# Fitting a minibinder to a helical face of a DUF2383 protein

The surface covered by this binder was a helical face of a DUF2383 domain-containing protein from Rhodanobacter, where exposed nonpolar side chains lay among arginines. Nothing here was measured: every structure and outcome came from computational prediction.

Target sequence: MATSVIRTTCNQLIRRGIDLCRLYRHASLAVSEPGLRAVLDEDAQALAAMVVELQHEVALAGGEPRMHGSWRAALRCRMVDGVARTAARRDSAWIHALAQDESGLLRAFERAIAGLPEDSAKVLRRQLPRLRGIHLDMHSLAGPAHS

Starting binder: MKITLAELIEAMRDLGLRVIAHKEGDKWVFFVIDEDDDVSEVRVTPDNGYVDIDEIEIEELEQ

Computed backbone of the complex, before any changes:
Amino acid sequence: MATSVIRTTCNQLIRRGIDLCRLYRHASLAVSEPGLRAVLDEDAQALAAMVVELQHEVALAGGEPRMHGSWRAALRCRMVDGVARTAARRDSAWIHALAQDESGLLRAFERAIAGLPEDSAKVLRRQLPRLRGIHLDMHSLAGPAHS
Amino acid sequence: MKITLAELIEAMRDLGLRVIAHKEGDKWVFFVIDEDDDVSEVRVTPDNGYVDIDEIEIEELEQ
């Protein structure tokens, strides 16, 4: 059933969005550069807004929206903290990790959009500008050397 | 970006996850059970006892 598929797909993306938002918030507290903290906070807010909008769409479709993330976020935070503690460049380690994870989420949205009927895909497509903005932020931060 | 395999296992257990480990050739496969009894599979291919945190595969299993 098409409605069931969009609710399941949206909830999987919602979970990943919540997880990623947690990573951005944790990273903003962990990094040292104030300008970097501000960018990461803004990206976290964009992810939170995306999550709320998708949760609303699941509810409108008659489903139960996913409300919480998973242990994967907590584990990811612990792993990056472990690398960052042993690495000379804490801010760079976090930027690298976030860039990997946001790119994965963006690709997951693109794959989901490609696999859904147009009306259903539109719900997800509305979030692409937000995700692409975050992607550009990470490329800008990662592109320059942060030695 | 790398941590030791021991650090990965410790991190999972410190989060309260129950971990059942299997070695499959050069790979380690962990069955991770959370507080809700949901099971996930965590796959890594260690290199000299180190794992790349970007190459860890996590898949939720249907029960």

The footprint ran from target W71 past L75, M79 and V83 to H96 and Q100, with R72, R76 and R78 alongside. The binder had 63 residues, so any higher number belongs to the target. Each step made one or more swaps in the current lead, the best binder so far, and was compared with it.

## The W71 edge and the M79 patch

Step 1 made L17N in a binder loop, where the leucine had rested against target W71. The variant was inferior by the score. Asparagine only grazed the ring, and although binder S40 gained a hydrogen bond to W71, I58 lost its contact there. A small polar amide was probably a poor cover for the broad indole surface.

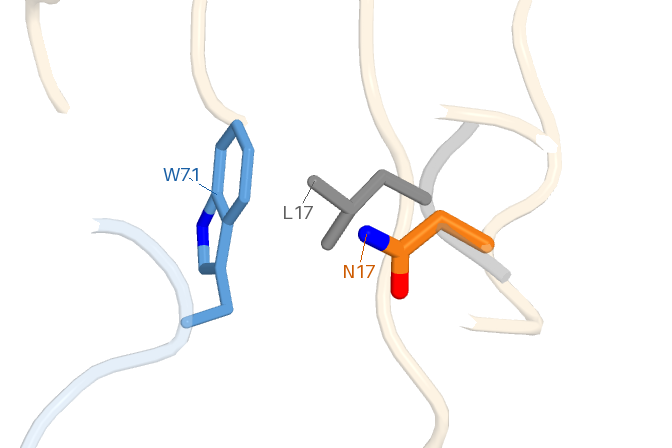
L17N beside target W71, with the old side chain in gray, the new one in orange and the target's residues in blue. These views use one predicted model apiece and draw its polar contacts as dashes; only those that persist from model to model count as bonds in the text.

In step 2, I56E replaced a loop isoleucine that lay against target M79. The result was far inferior, and the model could no longer place the binder with confidence. A likely reason was the cost of setting a carboxylate, which needs water or polar partners, against a nonpolar methionine.

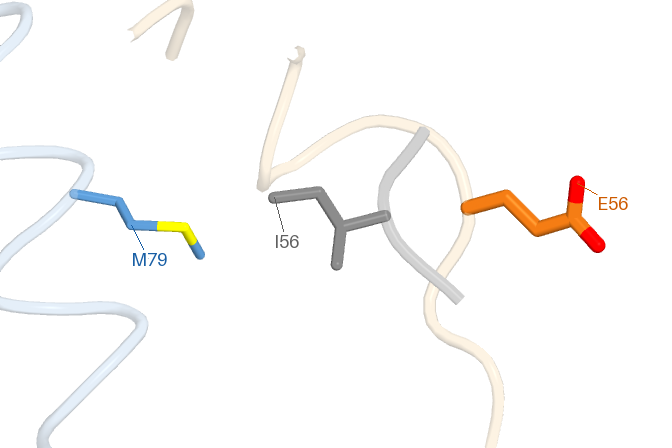
I56E near target M79, with the variant overlaid on the earlier design's pose.

Step 3 tried D34L on strand 3, where the aspartate had touched target W71. By the score, it was inferior to the current lead. Leucine still met the ring, while binder L8 lost touch with target L75. Extra hydrophobicity beside a tryptophan was evidently not enough, though the contacts did not clearly explain the decline.

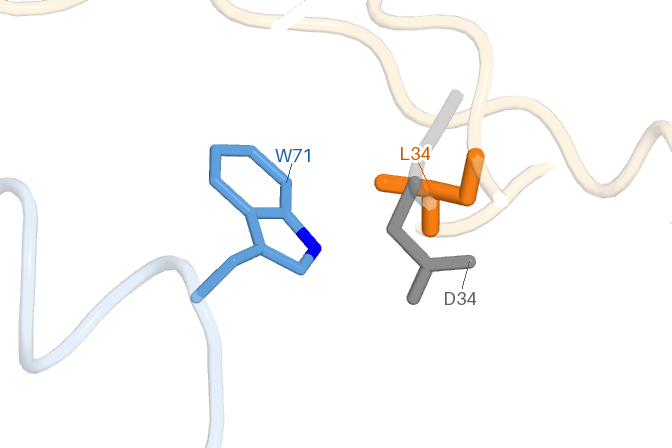
D34L next to target W71.

Step 4 combined M12F+L15S+D47E+I53P. On binder helix 1, M12 had contacted target L75, and L15 had contacted A74 and L75. D47 had no stable partner, whereas loop residue I53 had lain against M79, V80 and V83 and hydrogen-bonded to R76 through its backbone. This set scored as far inferior, with no reliable pose. Proline restricts the backbone and lacks an amide hydrogen, and serine gives up nonpolar surface, but no single swap could be blamed.

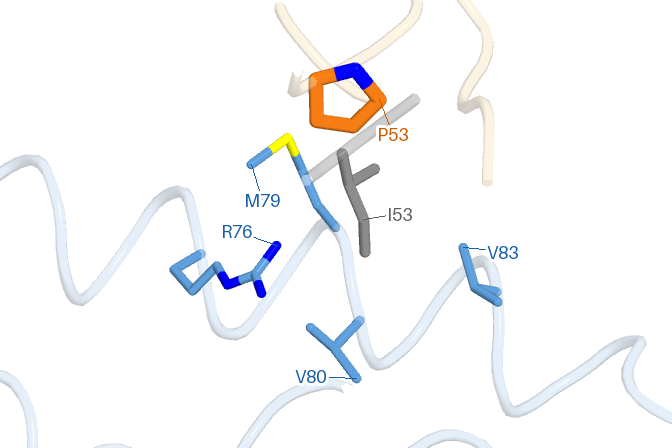
I53P with target R76, M79, V80 and V83.

Step 5, M1V, shortened the binder's N-terminal side chain, which had reached across target V83, A93, H96 and A97. The score marked it as far inferior, and the binding position became uncertain. Valine is also nonpolar, so the loss suggested that the length and flexibility of methionine mattered for spanning this site.

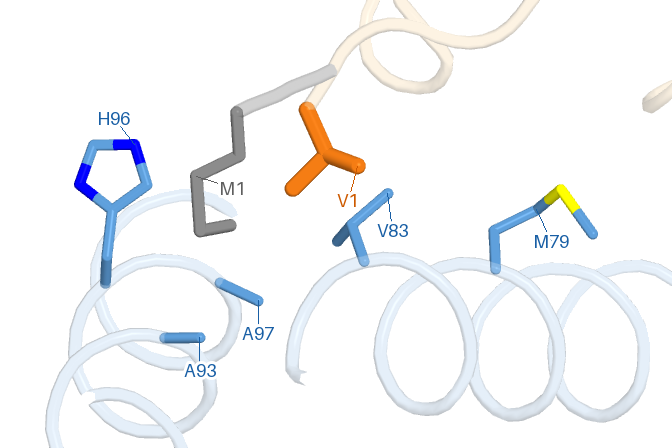
M1V among target M79, V83, A93, H96 and A97.

## Helix 1 against L75

Step 6 introduced L15V at the helix position facing target A74 and L75. This variant was superior by the score and became the current lead. Valine kept both contacts, while binder L8 no longer touched L75. A more compact nonpolar group may have let the helix settle more comfortably, although no added contact accounted for the gain.

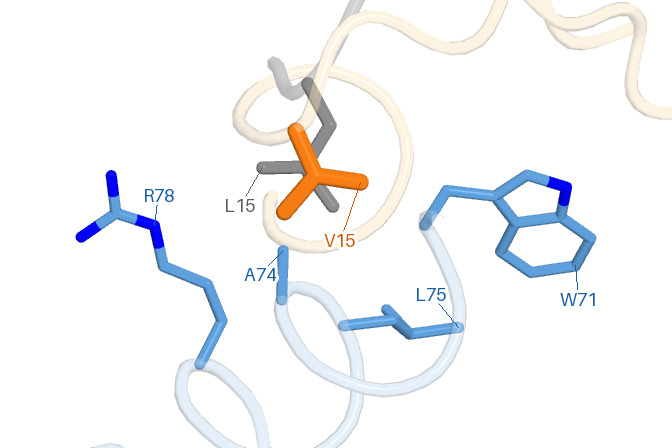
L15V with target W71, A74, L75 and R78.

With V15 carried forward, step 7 made M12L one turn away, where methionine had leaned on target L75. It proved far inferior. Leucine touched both W71 and L75, but the binder shifted. Binder V15 picked up R78 and S40 hydrogen-bonded to W71, while M1 moved onto M79 and lost A93, H96 and A97. The branched side chain may have fitted only by displacing the binder, at the expense of contacts some distance away.

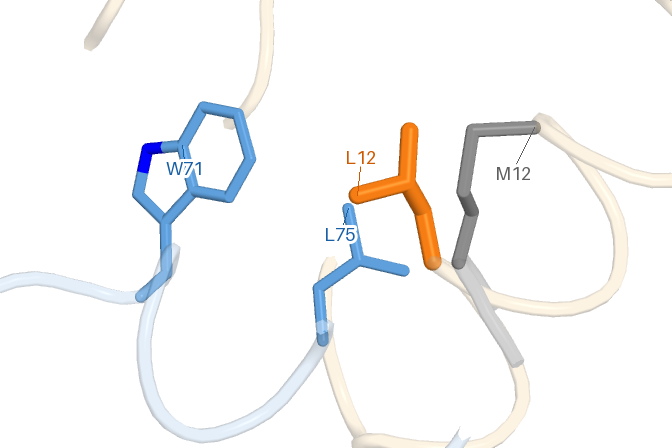
M12L beside target W71 and L75.

## Strands and loops around the rim

Step 8 trimmed a strand 3 valine that touched target W71, through V32A. The score was essentially unchanged, and the current lead stayed. Alanine made no lasting target contact and binder D34 also left W71, while the backbone of I58 gained a hydrogen bond to R72. Either this part of the ring's cover was dispensable or the new bond compensated.

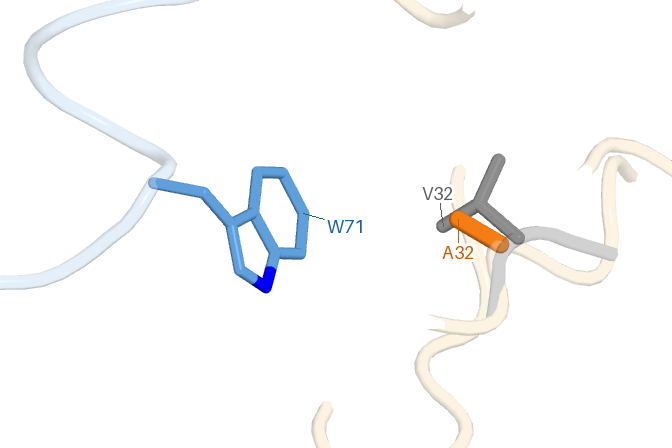
V32A near target W71.

In step 9, P46V altered a loop proline with no regular target partner. The variant was level with the current lead and was not kept. Valine stayed off the target too, and the loop seemed able to do without the rigidity of proline.

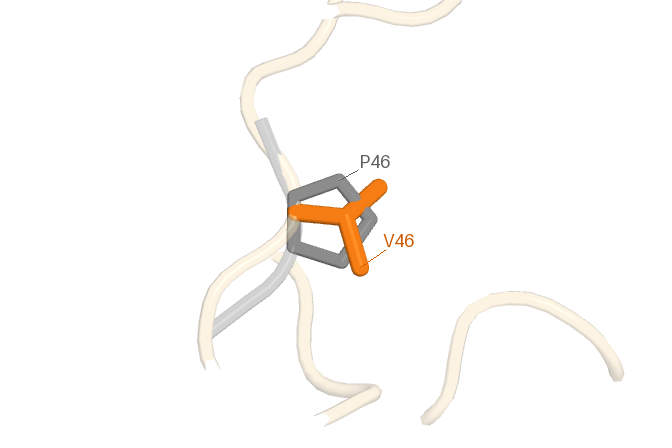
P46V, with no target residue close enough to be drawn.

Step 10 tested K2T on strand 1, where lysine had only brushed target V83. Neither superior nor inferior by the score, it was set aside. Threonine made the same marginal contact, suggesting that the positive charge contributed little.

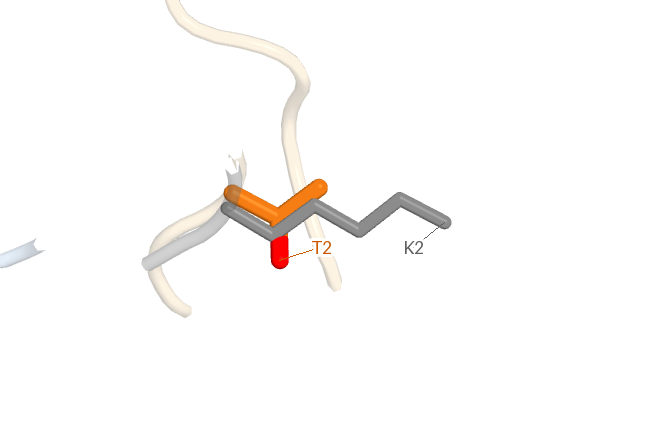
K2T, with no target residue within drawing range.

## Across the helical face

Step 11 joined M1F+I3L+D34P+D54S. Binder M1 had covered target V83, A93, H96 and A97, I3 had met M79, G82 and V83, and D34 had touched W71. Loop residue D54 had formed a salt bridge with R76, a hydrogen bond to H96 and a contact with Q100. The combination was far inferior by the score.

L3 and P34 retained their partners and binder V15 gained R78, but F1 missed A97, S54 lost steady contact with the target, and the backbone bond from I53 to R76 disappeared. Loosening around R76 was one plausible cause and strand distortion by proline another; the swaps could not be judged separately.

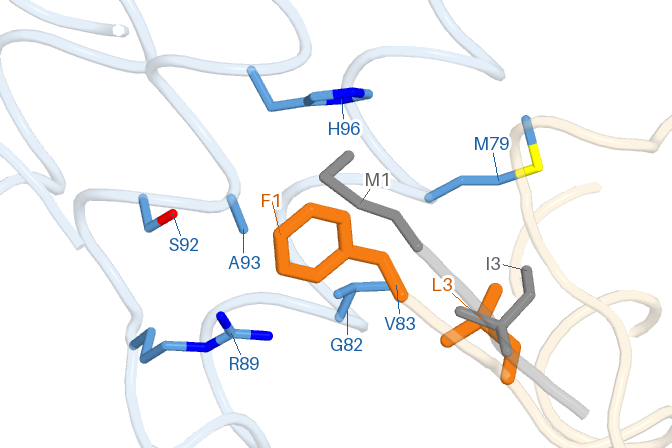
M1F and I3L with target M79, G82, V83, R89, S92, A93 and H96.

Step 12 made M12F+I53P+I58E+E60D. Binder M12 had rested on target L75, and I53 on M79, V80 and V83, with its backbone bonded to R76. On strand 6, I58 had contacted W71 and R72, and E60 had formed a salt bridge with R72. The outcome was far inferior, without a dependable placement. M12F and I53P recurred from step 4, but a new charge beside the tryptophan could also have contributed.

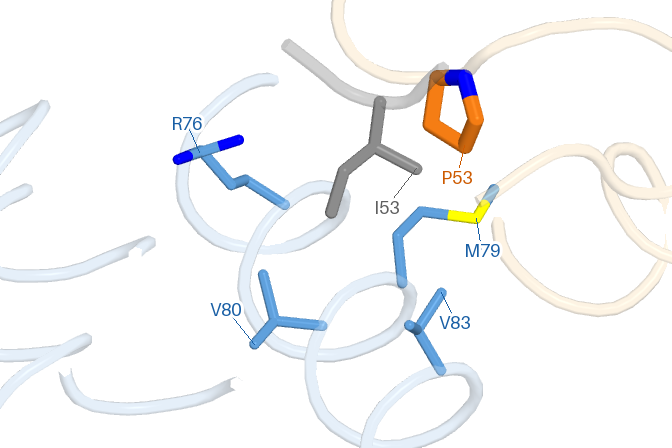
I53P facing target R76, M79, V80 and V83.

Step 13 applied D14S to helix 1. The aspartate had formed a salt bridge with target R78 in the starting design but hardly reached it in the current lead. The score showed no real difference, so the swap was dropped. Serine hydrogen-bonded to R78, suggesting that a neutral polar group served about as well as an acid here.

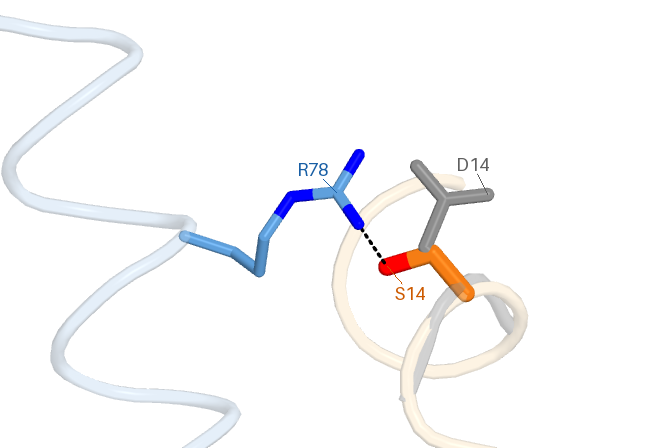
D14S beside target R78.

Step 14 returned to the isoleucine against target M79 with I56L. This variant scored on a par with the current lead and was not adopted. Leucine maintained the contact, and binder V15 gained one with R78. Taken with I56E, this implied that nonpolar character mattered more at this position than the exact branching.

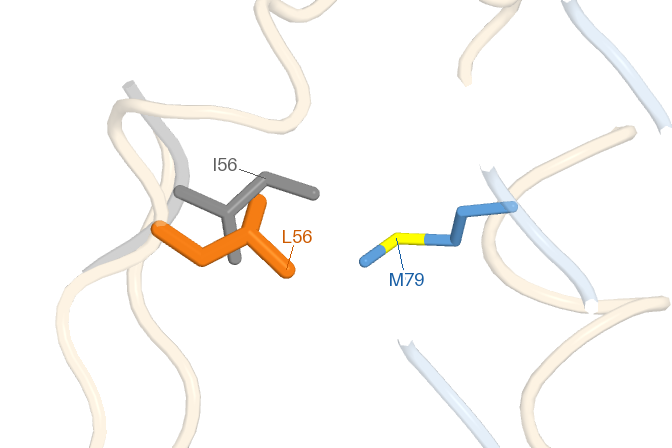
I56L against target M79.

Step 15 brought together V15S+V32I+I53P+E59D. Binder V15 had touched target A74 and L75, V32 had touched W71, and E59 had no consistent partner. I53 had supplied the R76 backbone bond and the packing on M79, V80 and V83. The score placed the variant far below the current lead, and no convincing pose emerged. Serine at 15 and proline at 53 were again suspects, though neither had been tested alone.

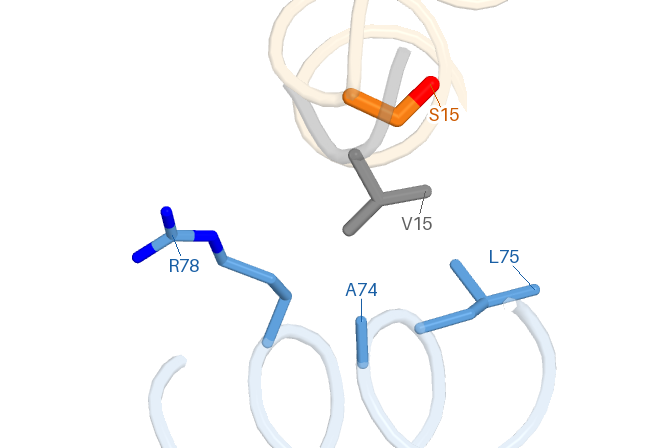
V15S near target A74, L75 and R78, with the variant superimposed on the earlier design's pose.

Step 16 comprised I3L+D14K+S40V+D54E. Binder I3 had lain on target M79, G82 and V83, D14 had skimmed R78, and S40 on strand 4 had touched W71. D54 had engaged R76, H96 and Q100. This design was far inferior by the score, and its position on the target was unresolved. Lysine may have been repelled by R78, or the longer acid at 54 may have fitted badly, but the cause remained open.

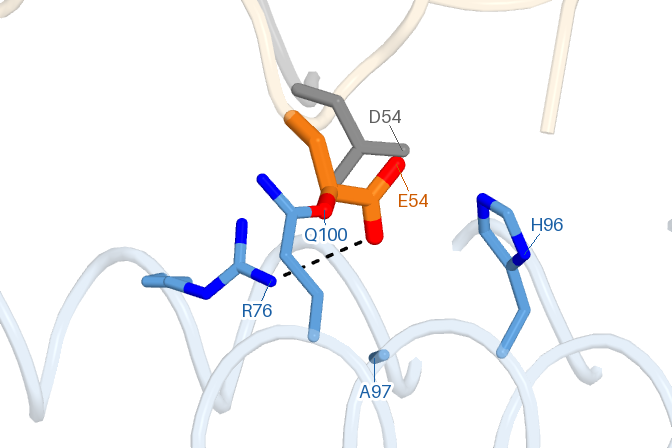
D54E with target R76, H96, A97 and Q100.

## The flanks of the footprint

Step 17 made K2T+E7Y+D54L+E60D. Binder K2 had grazed target V83, E7 on helix 1 had formed a salt bridge with R85, and E60 had formed one with R72. D54 had paired with R76, hydrogen-bonded to H96 and touched Q100. The variant was superior by the score, and all four swaps entered the current lead.

Y7 lay against target R78 and G82 and hydrogen-bonded to their backbone. L54 packed against H96 and Q100, with a backbone hydrogen bond to Q100. D60 formed salt bridges with target R15 and R72, while T2 remained marginal. Elsewhere, binder S40 gained a hydrogen bond to R72, I58 lost R72 and M1 lost A97.

Exposed salt bridges compete with water, so exchanging some for close packing and backbone hydrogen bonds may have paid off. K2T had been neutral alone, which pointed toward the other swaps without singling one out.

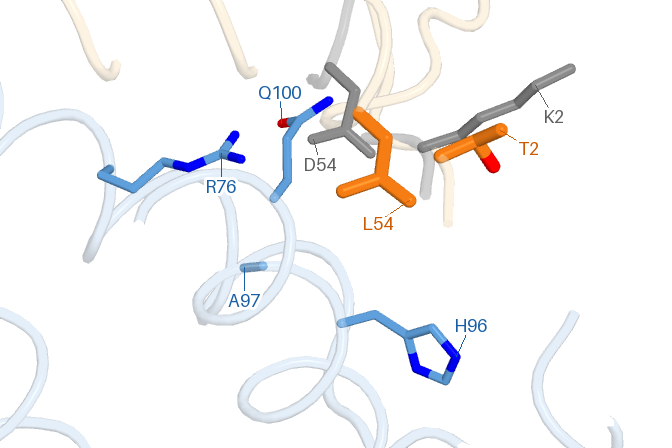
D54L and K2T, shown with target R76, H96, A97 and Q100.

Step 18 repeated V32A in this new background, where the valine still touched target W71. The score barely moved, and valine was retained. Both A32 and binder D34 were out of steady contact with the ring, this time without a new bond elsewhere, strengthening the inference that these contacts were secondary.

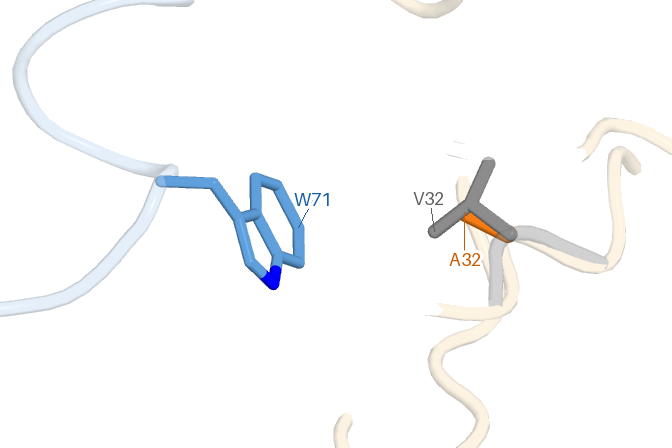
V32A alongside target W71.

Step 19 tried L54M, replacing the leucine that lay against target H96 and Q100 and bonded to Q100 through its backbone. The two designs were comparable by the score, and leucine stayed. Methionine preserved those interactions, although binder D60 lost its salt bridge to target R15. The site appeared to accept either sizeable nonpolar side chain, and that bridge seemed dispensable.

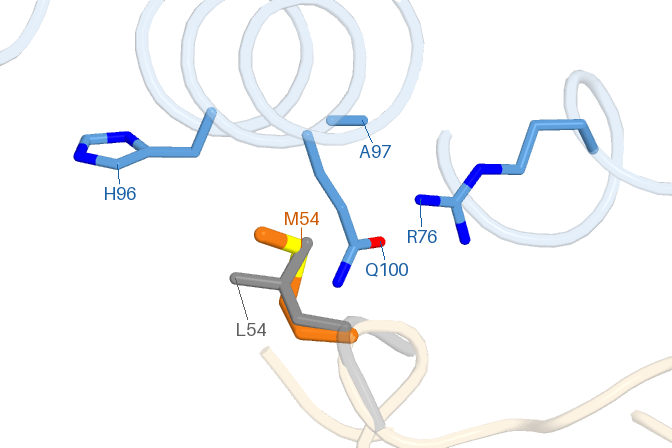
L54M near target R76, H96, A97 and Q100.

## What the target surface favors

The best design was the one from step 17, carrying K2T+E7Y+L15V+D54L+E60D. It was far superior to the starting binder by the score, and its interface was predicted with confidence.

Final binder: MTITLAYLIEAMRDVGLRVIAHKEGDKWVFFVIDEDDDVSEVRVTPDNGYVDILEIEIEDLEQ

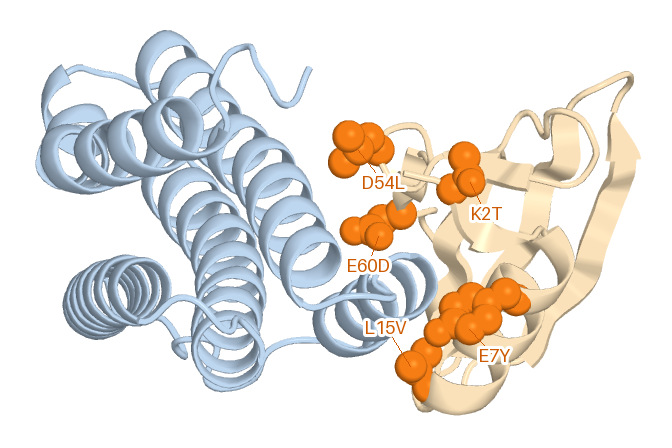
The whole final complex, with the target in pale blue, the binder in pale orange and side chains that differ from the start as orange spheres.

The predictions favored a well-fitted nonpolar cover over the target's helical face. On the binder, that meant flexible methionines at 1, against target V83, A93 and H96, and at 12, against L75. It also meant compact valine at 15, leucine at 17 beside W71, and isoleucine or leucine at 56 over M79. I3 and I53 completed the packing around V83, though neither was varied alone.

On the flanks, the predictions favored a combination of tyrosine at 7 against target R78 and G82, leucine or methionine at 54 against H96 and Q100, and an acid at 60 near R72. Binder positions 2, 14, 32 and 46 tolerated the single swaps tried.

The changes to avoid were a negative charge at 56, asparagine at 17, leucine at 34, and branched replacements for the methionines at 1 and 12. Proline at 53, phenylalanine at 12 and serine at 15 also warranted caution, having appeared only in combinations that lost a confident predicted pose.